User: The target is a DUF1476 domain-containing protein from Aurantimonadaceae.

Target sequence: MSLNDRGHDHEGRYAHDEERKFRIEARATKLLGLWAAGKLGKTGTDGEAYAAQLVNLDLGAAGPQDVFARIRADFDAAGVQQSDHQIERHRTECLEEAEKQVAAS

Starting nanobody, numbered sequentially along the chain: EVQLVESGGGVVQPGGSLRLSCAASGFTSSINIMYWYRQAAGIERELIASIATNGRAYYVDSVKGRFTISRDNSENTMYLQMNSLRAEDTGLYYCARAELNLGPSLFGDFFDDPYWGQGTLVTVSS

Structure prediction before any mutation:
Amino acid sequence: MSLNDRGHDHEGRYAHDEERKFRIEARATKLLGLWAAGKLGKTGTDGEAYAAQLVNLDLGAAGPQDVFARIRADFDAAGVQQSDHQIERHRTECLEEAEKQVAAS
Amino acid sequence: EVQLVESGGGVVQPGGSLRLSCAASGFTSSINIMYWYRQAAGIERELIASIATNGRAYYVDSVKGRFTISRDNSENTMYLQMNSLRAEDTGLYYCARAELNLGPSLFGDFFDDPYWGQGTLVTVSS
């Protein structure tokens, strides 16, 4: 039985809410990382590796870390002209898209 | 050759406490969700608590305030502290773990189907 099958009653739905949030966050951070990798000129496996680093920063064992600060630092070092507002806006868009993708699955 | 081994079950009186452990070995991903499920006789297994690698935890209403889930990532072990135990808490307690799998695809599955332990029995009786 999959974990999703256990969430169809009201207590089961609440039991899946934080897991669903975790899945959304993981997907959103991967999307944001791939976007940032593109701005840094990273493609293919290099882009995937960059996104995985951001997912690990956000969701890994050291606890939540500031993904924004890491992207900001990488953009500054590479001369990428993206403002703090542009990064924050894209993060919001990634969260919205990730929520749609998790809901469709 | 992944393995989840539960321990710490036993017999306890109502109002008592138990601490369960789930030792994980052989897993390759650093990011995962670990779960405690329980199964009472004649009832399907139910999720009771979960915890992600980053420490974010969730509880069903019936155990909230009485149970505390935690994990020690350096020891690859998850715990369930059960306080104020009630007769309805009796059952077989299972550890489960879903691994993060980011894959190369933008839209693939991000978590594998869970792995399961064998269970540890908790009996709450007068």

All structures and binding effects here are computed rather than measured.

Is the nanobody's Pro114Ile variant going to bind the target worse?

Reply: No, it is predicted to bind about equally, so the starting design remains the baseline. Pro114 in CDR3 rests against target Leu3, whereas isoleucine finds no steady partner. The binder shifts, losing contacts with target Ala52, Asn56 and Gly60 at no apparent cost.

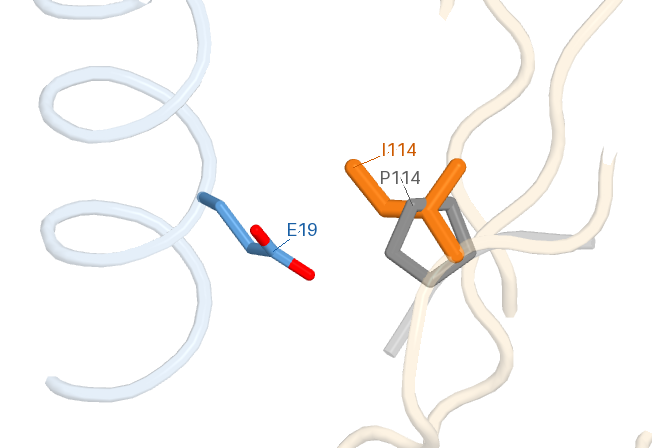
Pro114Ile near target Glu19, with the old binder overlaid on the new pose, the old side chain gray, the new one orange and target residues blue. The close-ups each come from a single predicted structure, whose polar contacts are dashed; the text counts only contacts that most of the models share.

User: Does Ser30Thr reduce how well the binder holds on?

Reply: No, the predicted hold is much the same, and the baseline stays. Ser30 in CDR1 hydrogen-bonds to target Asn56, which threonine only grazes, so that bond seems dispensable.

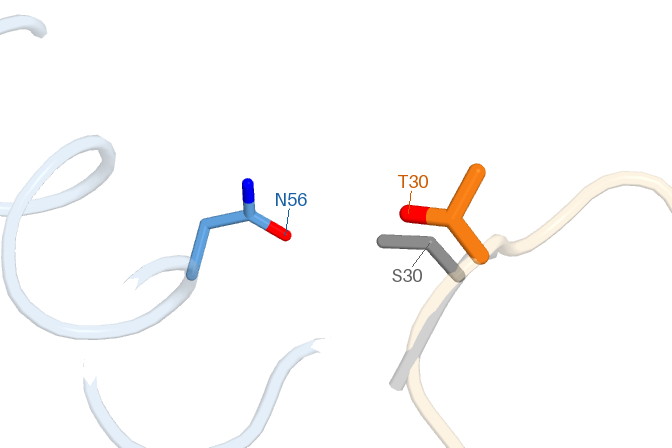
Ser30Thr beside target Asn56.

User: Tell me plainly whether Ile31Gly with Phe111Asn helps or harms binding.

Reply: The pair harms predicted binding and is dropped. Ile31 in CDR1 nestles among target Phe22, Val55, Asn56, Leu59 and Gly60, while Phe111 in CDR3 meets target Phe22 and Arg23. The variant cannot be placed reliably on the target. Lost hydrophobic surface is a likely cause, but neither substitution can be blamed alone.

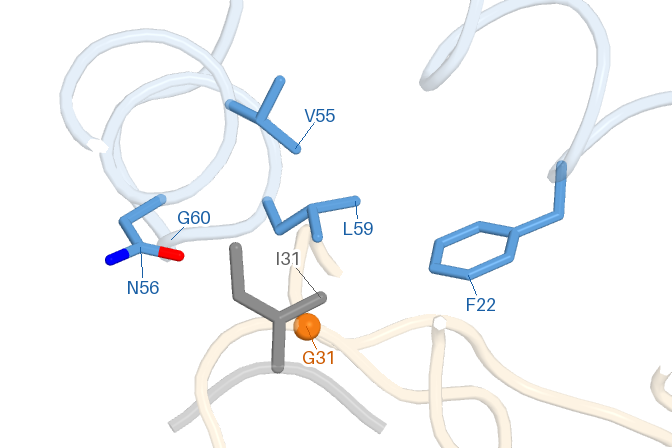
Ile31Gly with target Phe22, Val55, Asn56, Leu59 and Gly60.

User: Is the Tyr58Pro variant going to bind worse?

Reply: No, about equally in the predictions, so the baseline stands. Proline at this CDR2 position loses tyrosine's hydrogen bond to the backbone of target Ala15 but still lies against Ala15 and Glu18, which may be enough.

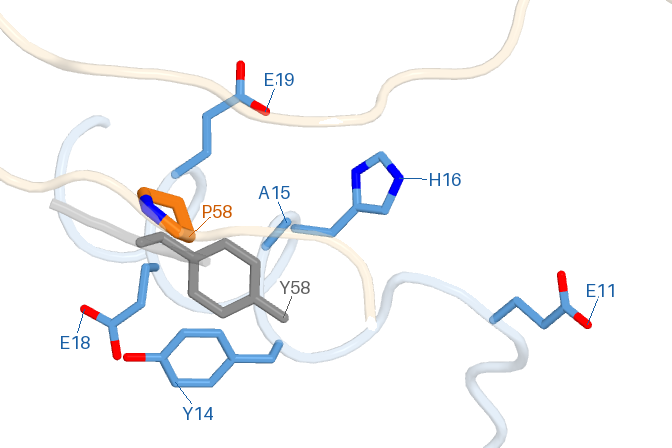
Tyr58Pro with target residues including Tyr14, Ala15 and Glu18.

User: Does Ile33Val with Phe110Arg loosen the hold?

Reply: No, the modelled hold is essentially unaffected, and neither is kept. In CDR1, the smaller valine retains target Phe22 but loses Glu19. In CDR3, Phe110 lies along target Ala26, Arg27 and Lys30, whereas arginine only brushes Arg23. The pose shifts, bringing binder Asn54 against target Pro64 and binder Phe111 against target Glu19, perhaps offsetting the losses.

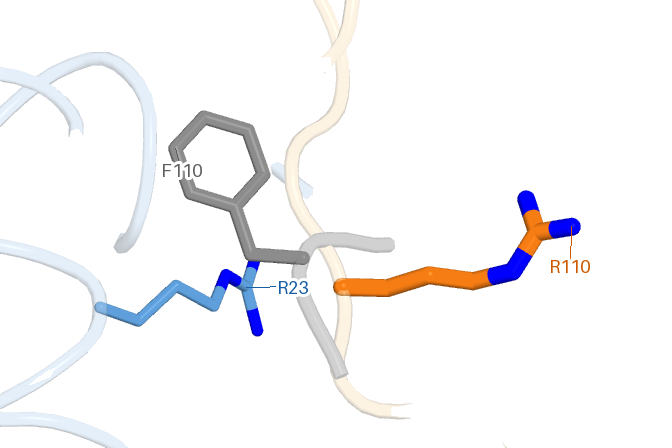
Phe110Arg near target Arg23, with the old binder overlaid on the new pose.

User: Does Asn54Met with Phe111Ile help or harm?

Reply: It harms predicted binding, so the baseline stays. Asn54 in CDR2 starts out only skimming target Phe22 and Asp58 through Gly60, while binder Phe111 leans on target Phe22 and Arg23. The variant has no dependable modelled placement, so contacts cannot show which substitution is responsible.

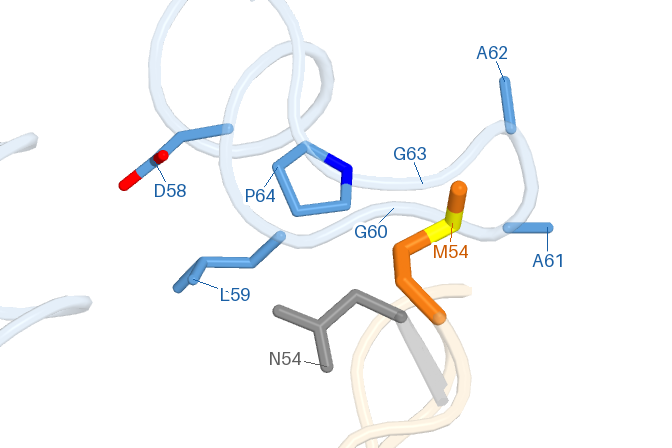
Asn54Met overlaid on the earlier pose, beside target Asp58 through Pro64.

User: Is the variant with Ser105Gly and Asp109Ala going to bind worse?

Reply: No, it is predicted to bind better and becomes the baseline. In CDR3, Gly105 keeps serine's backbone hydrogen bond to target Lys30 and adds one to Glu48. Asp109 has no steady partner, but Ala109 sits against target Arg27 and Lys30, its backbone bonding to Arg27. The pose shifts, and binder Asn54 now bonds to the backbone of target Asp58 and meets Gly63 and Pro64, though binder Gly108 loses its bond to target Arg27. Smaller side chains may let the loop settle closer, but neither substitution can be credited alone.

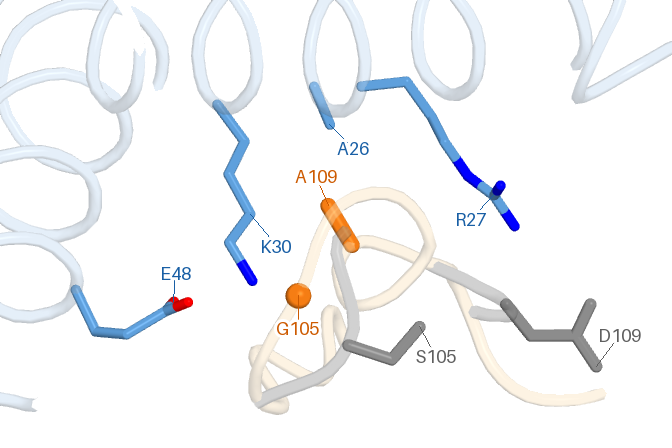
Ser105Gly and Asp109Ala with target Ala26, Arg27, Lys30 and Glu48, the old binder overlaid on the new pose.

User: Does Leu106Pro reduce the hold?

Reply: No, the predicted hold becomes firmer, and proline joins the baseline. This CDR3 position trades leucine's contact with target Leu31 for a backbone hydrogen bond to target Gln101, while binder Gly108 loses its bond to target Lys30. Proline restricts the backbone and may steady a useful loop shape.

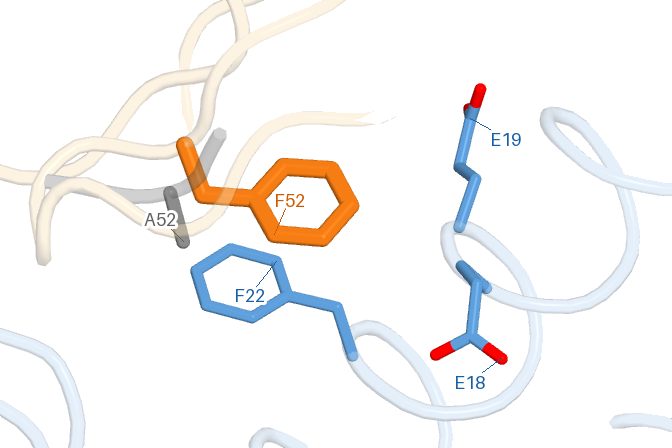
Ala52Phe with target Glu18, Glu19 and Phe22.



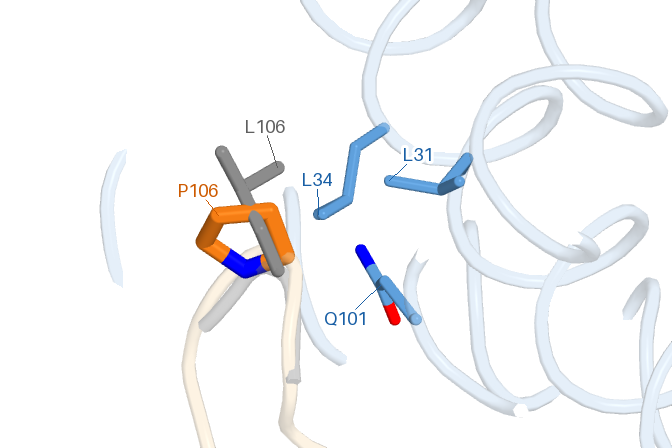
Leu106Pro with target Leu31, Leu34 and Gln101.

User: Binder Ala52Phe comes just before that proline substitution, on the baseline with Gly105 and Ala109. Does it help or harm?

Reply: Neither, really, in the predictions, and it is not carried forward. Alanine in CDR2 touches target Phe22, and phenylalanine also reaches Glu19. However, binder Asn54 loses contact with target Asp58, Leu59 and Gly63, and binder Asp61 approaches the like-charged target Glu11. Gains and losses may cancel.

User: Is the Ile31Arg variant, built on the baseline with Pro106, going to bind worse?

Reply: Yes, it is predicted to bind far worse and is dropped. Isoleucine fits against target Val55, Asn56 and Leu59, whereas arginine only hydrogen-bonds to Asn56. Binder Pro106 also loses its bond to target Gln101. A long, charged side chain probably suits this largely hydrophobic patch poorly.

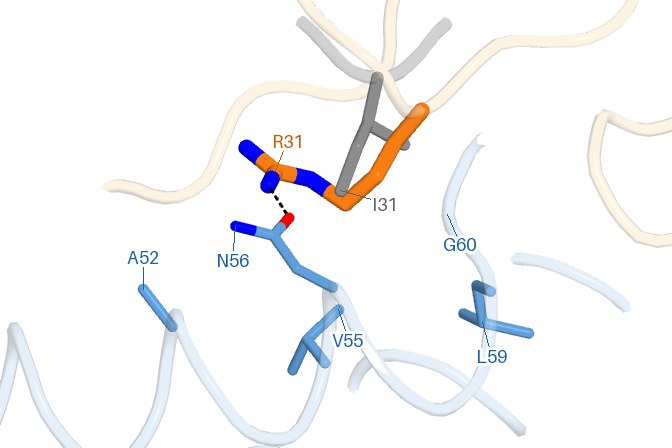
Ile31Arg with target Ala52, Val55, Asn56, Leu59 and Gly60.

User: Does Phe111Trp weaken the hold?

Reply: No, the computed hold is about the same, and the baseline stays. Phe111 now rests only on target Arg23. Tryptophan also reaches Phe22 and Ala26, but the wider contact brings no clear benefit.

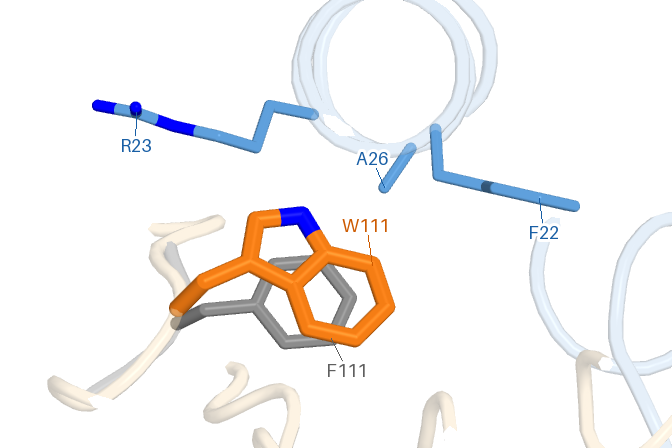
Phe111Trp with target Phe22, Arg23 and Ala26.

User: Tell me plainly whether Phe111Leu helps or harms.

Reply: It helps predicted binding and enters the baseline. Leucine keeps target Arg23, adds a backbone hydrogen bond to it, and reaches Phe22. Binder Leu100 also meets target Phe22 as binder Arg56 leaves it, and binder Gly108 regains its bond to target Lys30. Since tryptophan reaches Phe22 too, the gain may come from how the smaller leucine lets the loop sit.

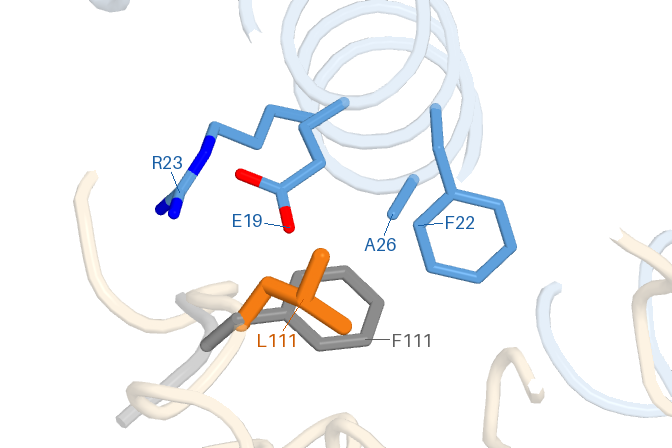
Phe111Leu with target Glu19, Phe22, Arg23 and Ala26.

User: Is the variant with Asn54Trp and Tyr58Phe going to bind worse?

Reply: Yes, worse in the predictions, so neither is kept. Tryptophan retains contact with target Leu59, Gly63 and Pro64 and adds Phe22, but the hydrogen bonds to the backbone of Asp58 and Leu59 disappear. Phe58 keeps target Glu18 and loses Tyr14, while binder Arg56 switches its salt bridge from target Glu25 to Glu18. Added bulk may not make up for the disturbed polar contacts.

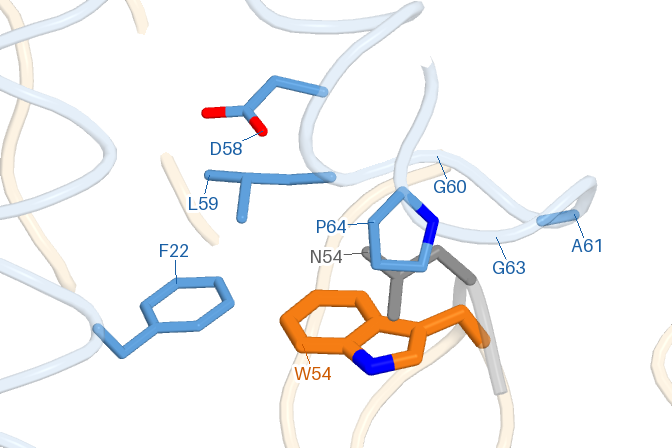
Asn54Trp with target residues including Phe22, Asp58, Leu59 and Pro64.

User: Does Leu102Met reduce the hold?

Reply: No, the expected hold is about the same, and leucine stays. Both side chains reach from CDR3 to target Ala52 and Val55. Methionine adds target Lys30, perhaps offset by binder Gly108 losing its bond to that lysine and binder Ala109 its packing against target Arg27.

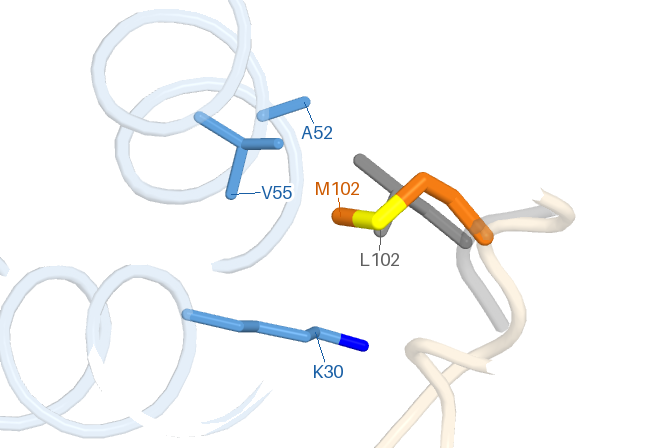
Leu102Met with target Lys30, Ala52 and Val55.

User: Does Arg56Ala help or harm?

Reply: It harms predicted binding and is dropped. Arg56 in CDR2 forms a salt bridge with target Glu25, while alanine has no lasting contact. With no other contacts changing, the lost charge pair is the likely cause.

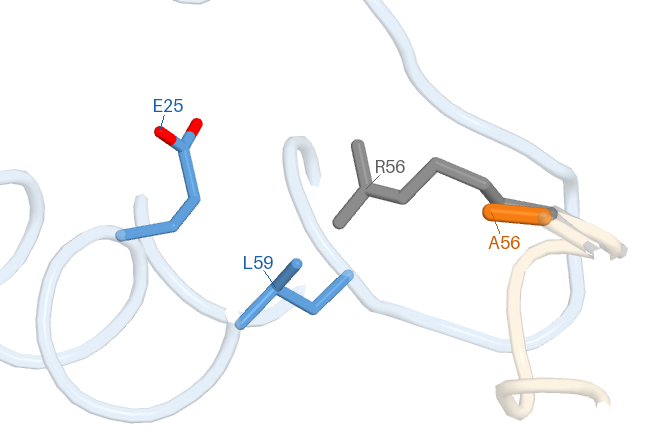
Arg56Ala with target Glu25 and Leu59.

User: Is the Ile33Pro variant going to bind worse?

Reply: Yes, it is predicted to bind worse, so isoleucine stays. Proline still touches target Phe22, but hydrogen bonds vanish between binder Tyr35 and target Glu19 and between binder Asn54 and target Leu59. Binder Leu100 also leaves target Phe22. Since valine is tolerated here in a paired variant, proline's backbone constraint may be the problem.

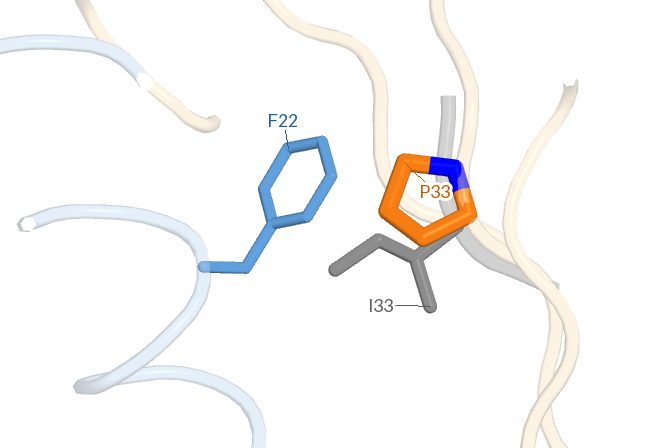
Ile33Pro beside target Phe22.

User: Does Tyr58Phe alone loosen the hold?

Reply: No, the predicted hold is essentially unaffected, and the baseline stands. Both rings lie against target Tyr14 and Glu18, so the hydroxyl seems unnecessary. This points to Asn54Trp as the likelier cause of the earlier pair's loss.

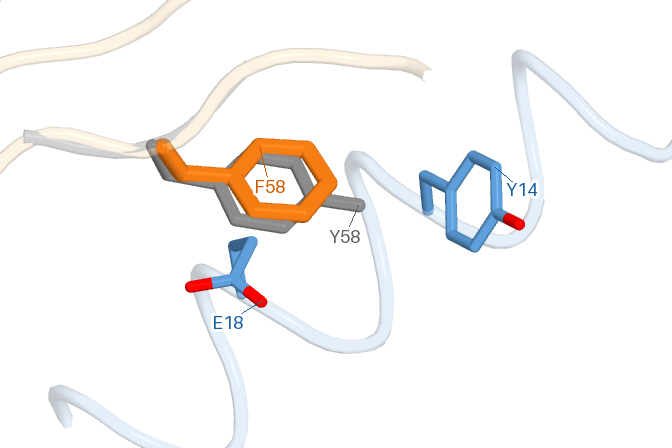
Tyr58Phe with target Tyr14 and Glu18.

User: Tell me plainly whether Phe107Leu helps or harms.

Reply: Neither, really, as modelled, so phenylalanine stays. Leucine in CDR3 keeps the contact with target Gln101 and adds packing and a backbone hydrogen bond to Arg27. Binder Tyr35 loses its packing against target Glu19, which may cancel the gain.

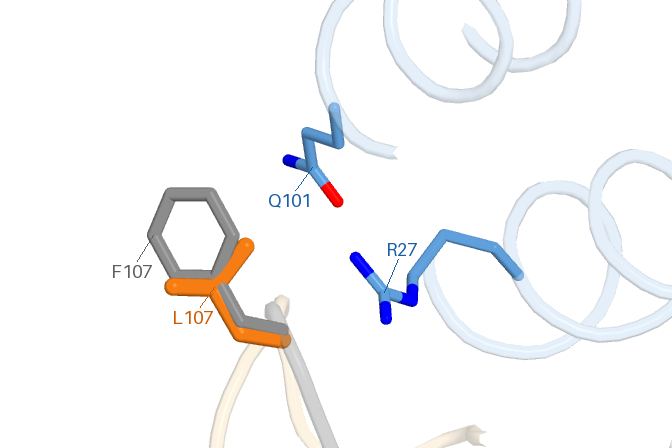
Phe107Leu with target Arg27 and Gln101.

User: Which design is best overall?

Reply: The one carrying Ser105Gly, Leu106Pro, Asp109Ala and Phe111Leu. It is predicted to bind far better than the start, with moderate confidence in its interface.

Final sequence: EVQLVESGGGVVQPGGSLRLSCAASGFTSSINIMYWYRQAAGIERELIASIATNGRAYYVDSVKGRFTISRDNSENTMYLQMNSLRAEDTGLYYCARAELNLGPGPFGAFLDDPYWGQGTLVTVSS

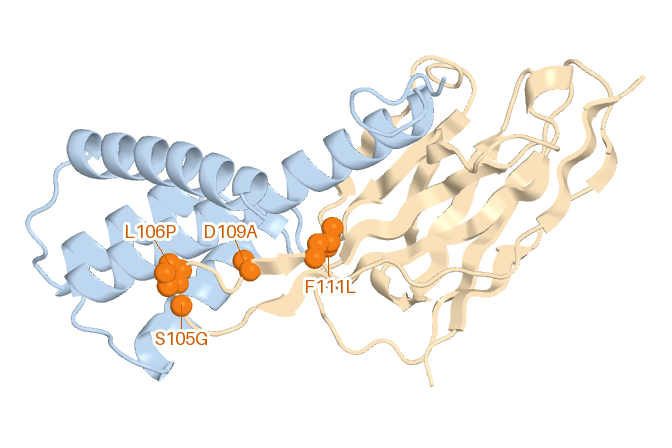
The final complex, with the target pale blue, the binder pale orange and the substituted side chains as orange spheres.

User: What does this target want from a binder?

Reply: The predictions favor hydrophobic side chains on its helices: binder Ile31 against target Val55 and Leu59, leucine or methionine at binder 102 against target Ala52 and Val55, and binder Ile33, Leu100 and Leu111 around target Phe22. They also favor polar anchors, with binder Arg56 pairing with target Glu25 and binder Asn54 bonding to the backbone of target Asp58 and Leu59.

In CDR3, they favor the small Gly105 and Ala109 together, with the loop's backbone bonding to target Arg27, Lys30 and Glu48. Pro106 may contribute through shape, since its bond to target Gln101 is absent from the final model.

They argue against arginine at binder position 31 above all, and against proline at 33, alanine at 56 and probably tryptophan at 54. Ile31Gly with Phe111Asn, and Asn54Met with Phe111Ile, are also disfavored. Binder positions 30 and 58 tolerate the single substitutions tried, while extra aromatic bulk at 52 or 111 brings no predicted gain.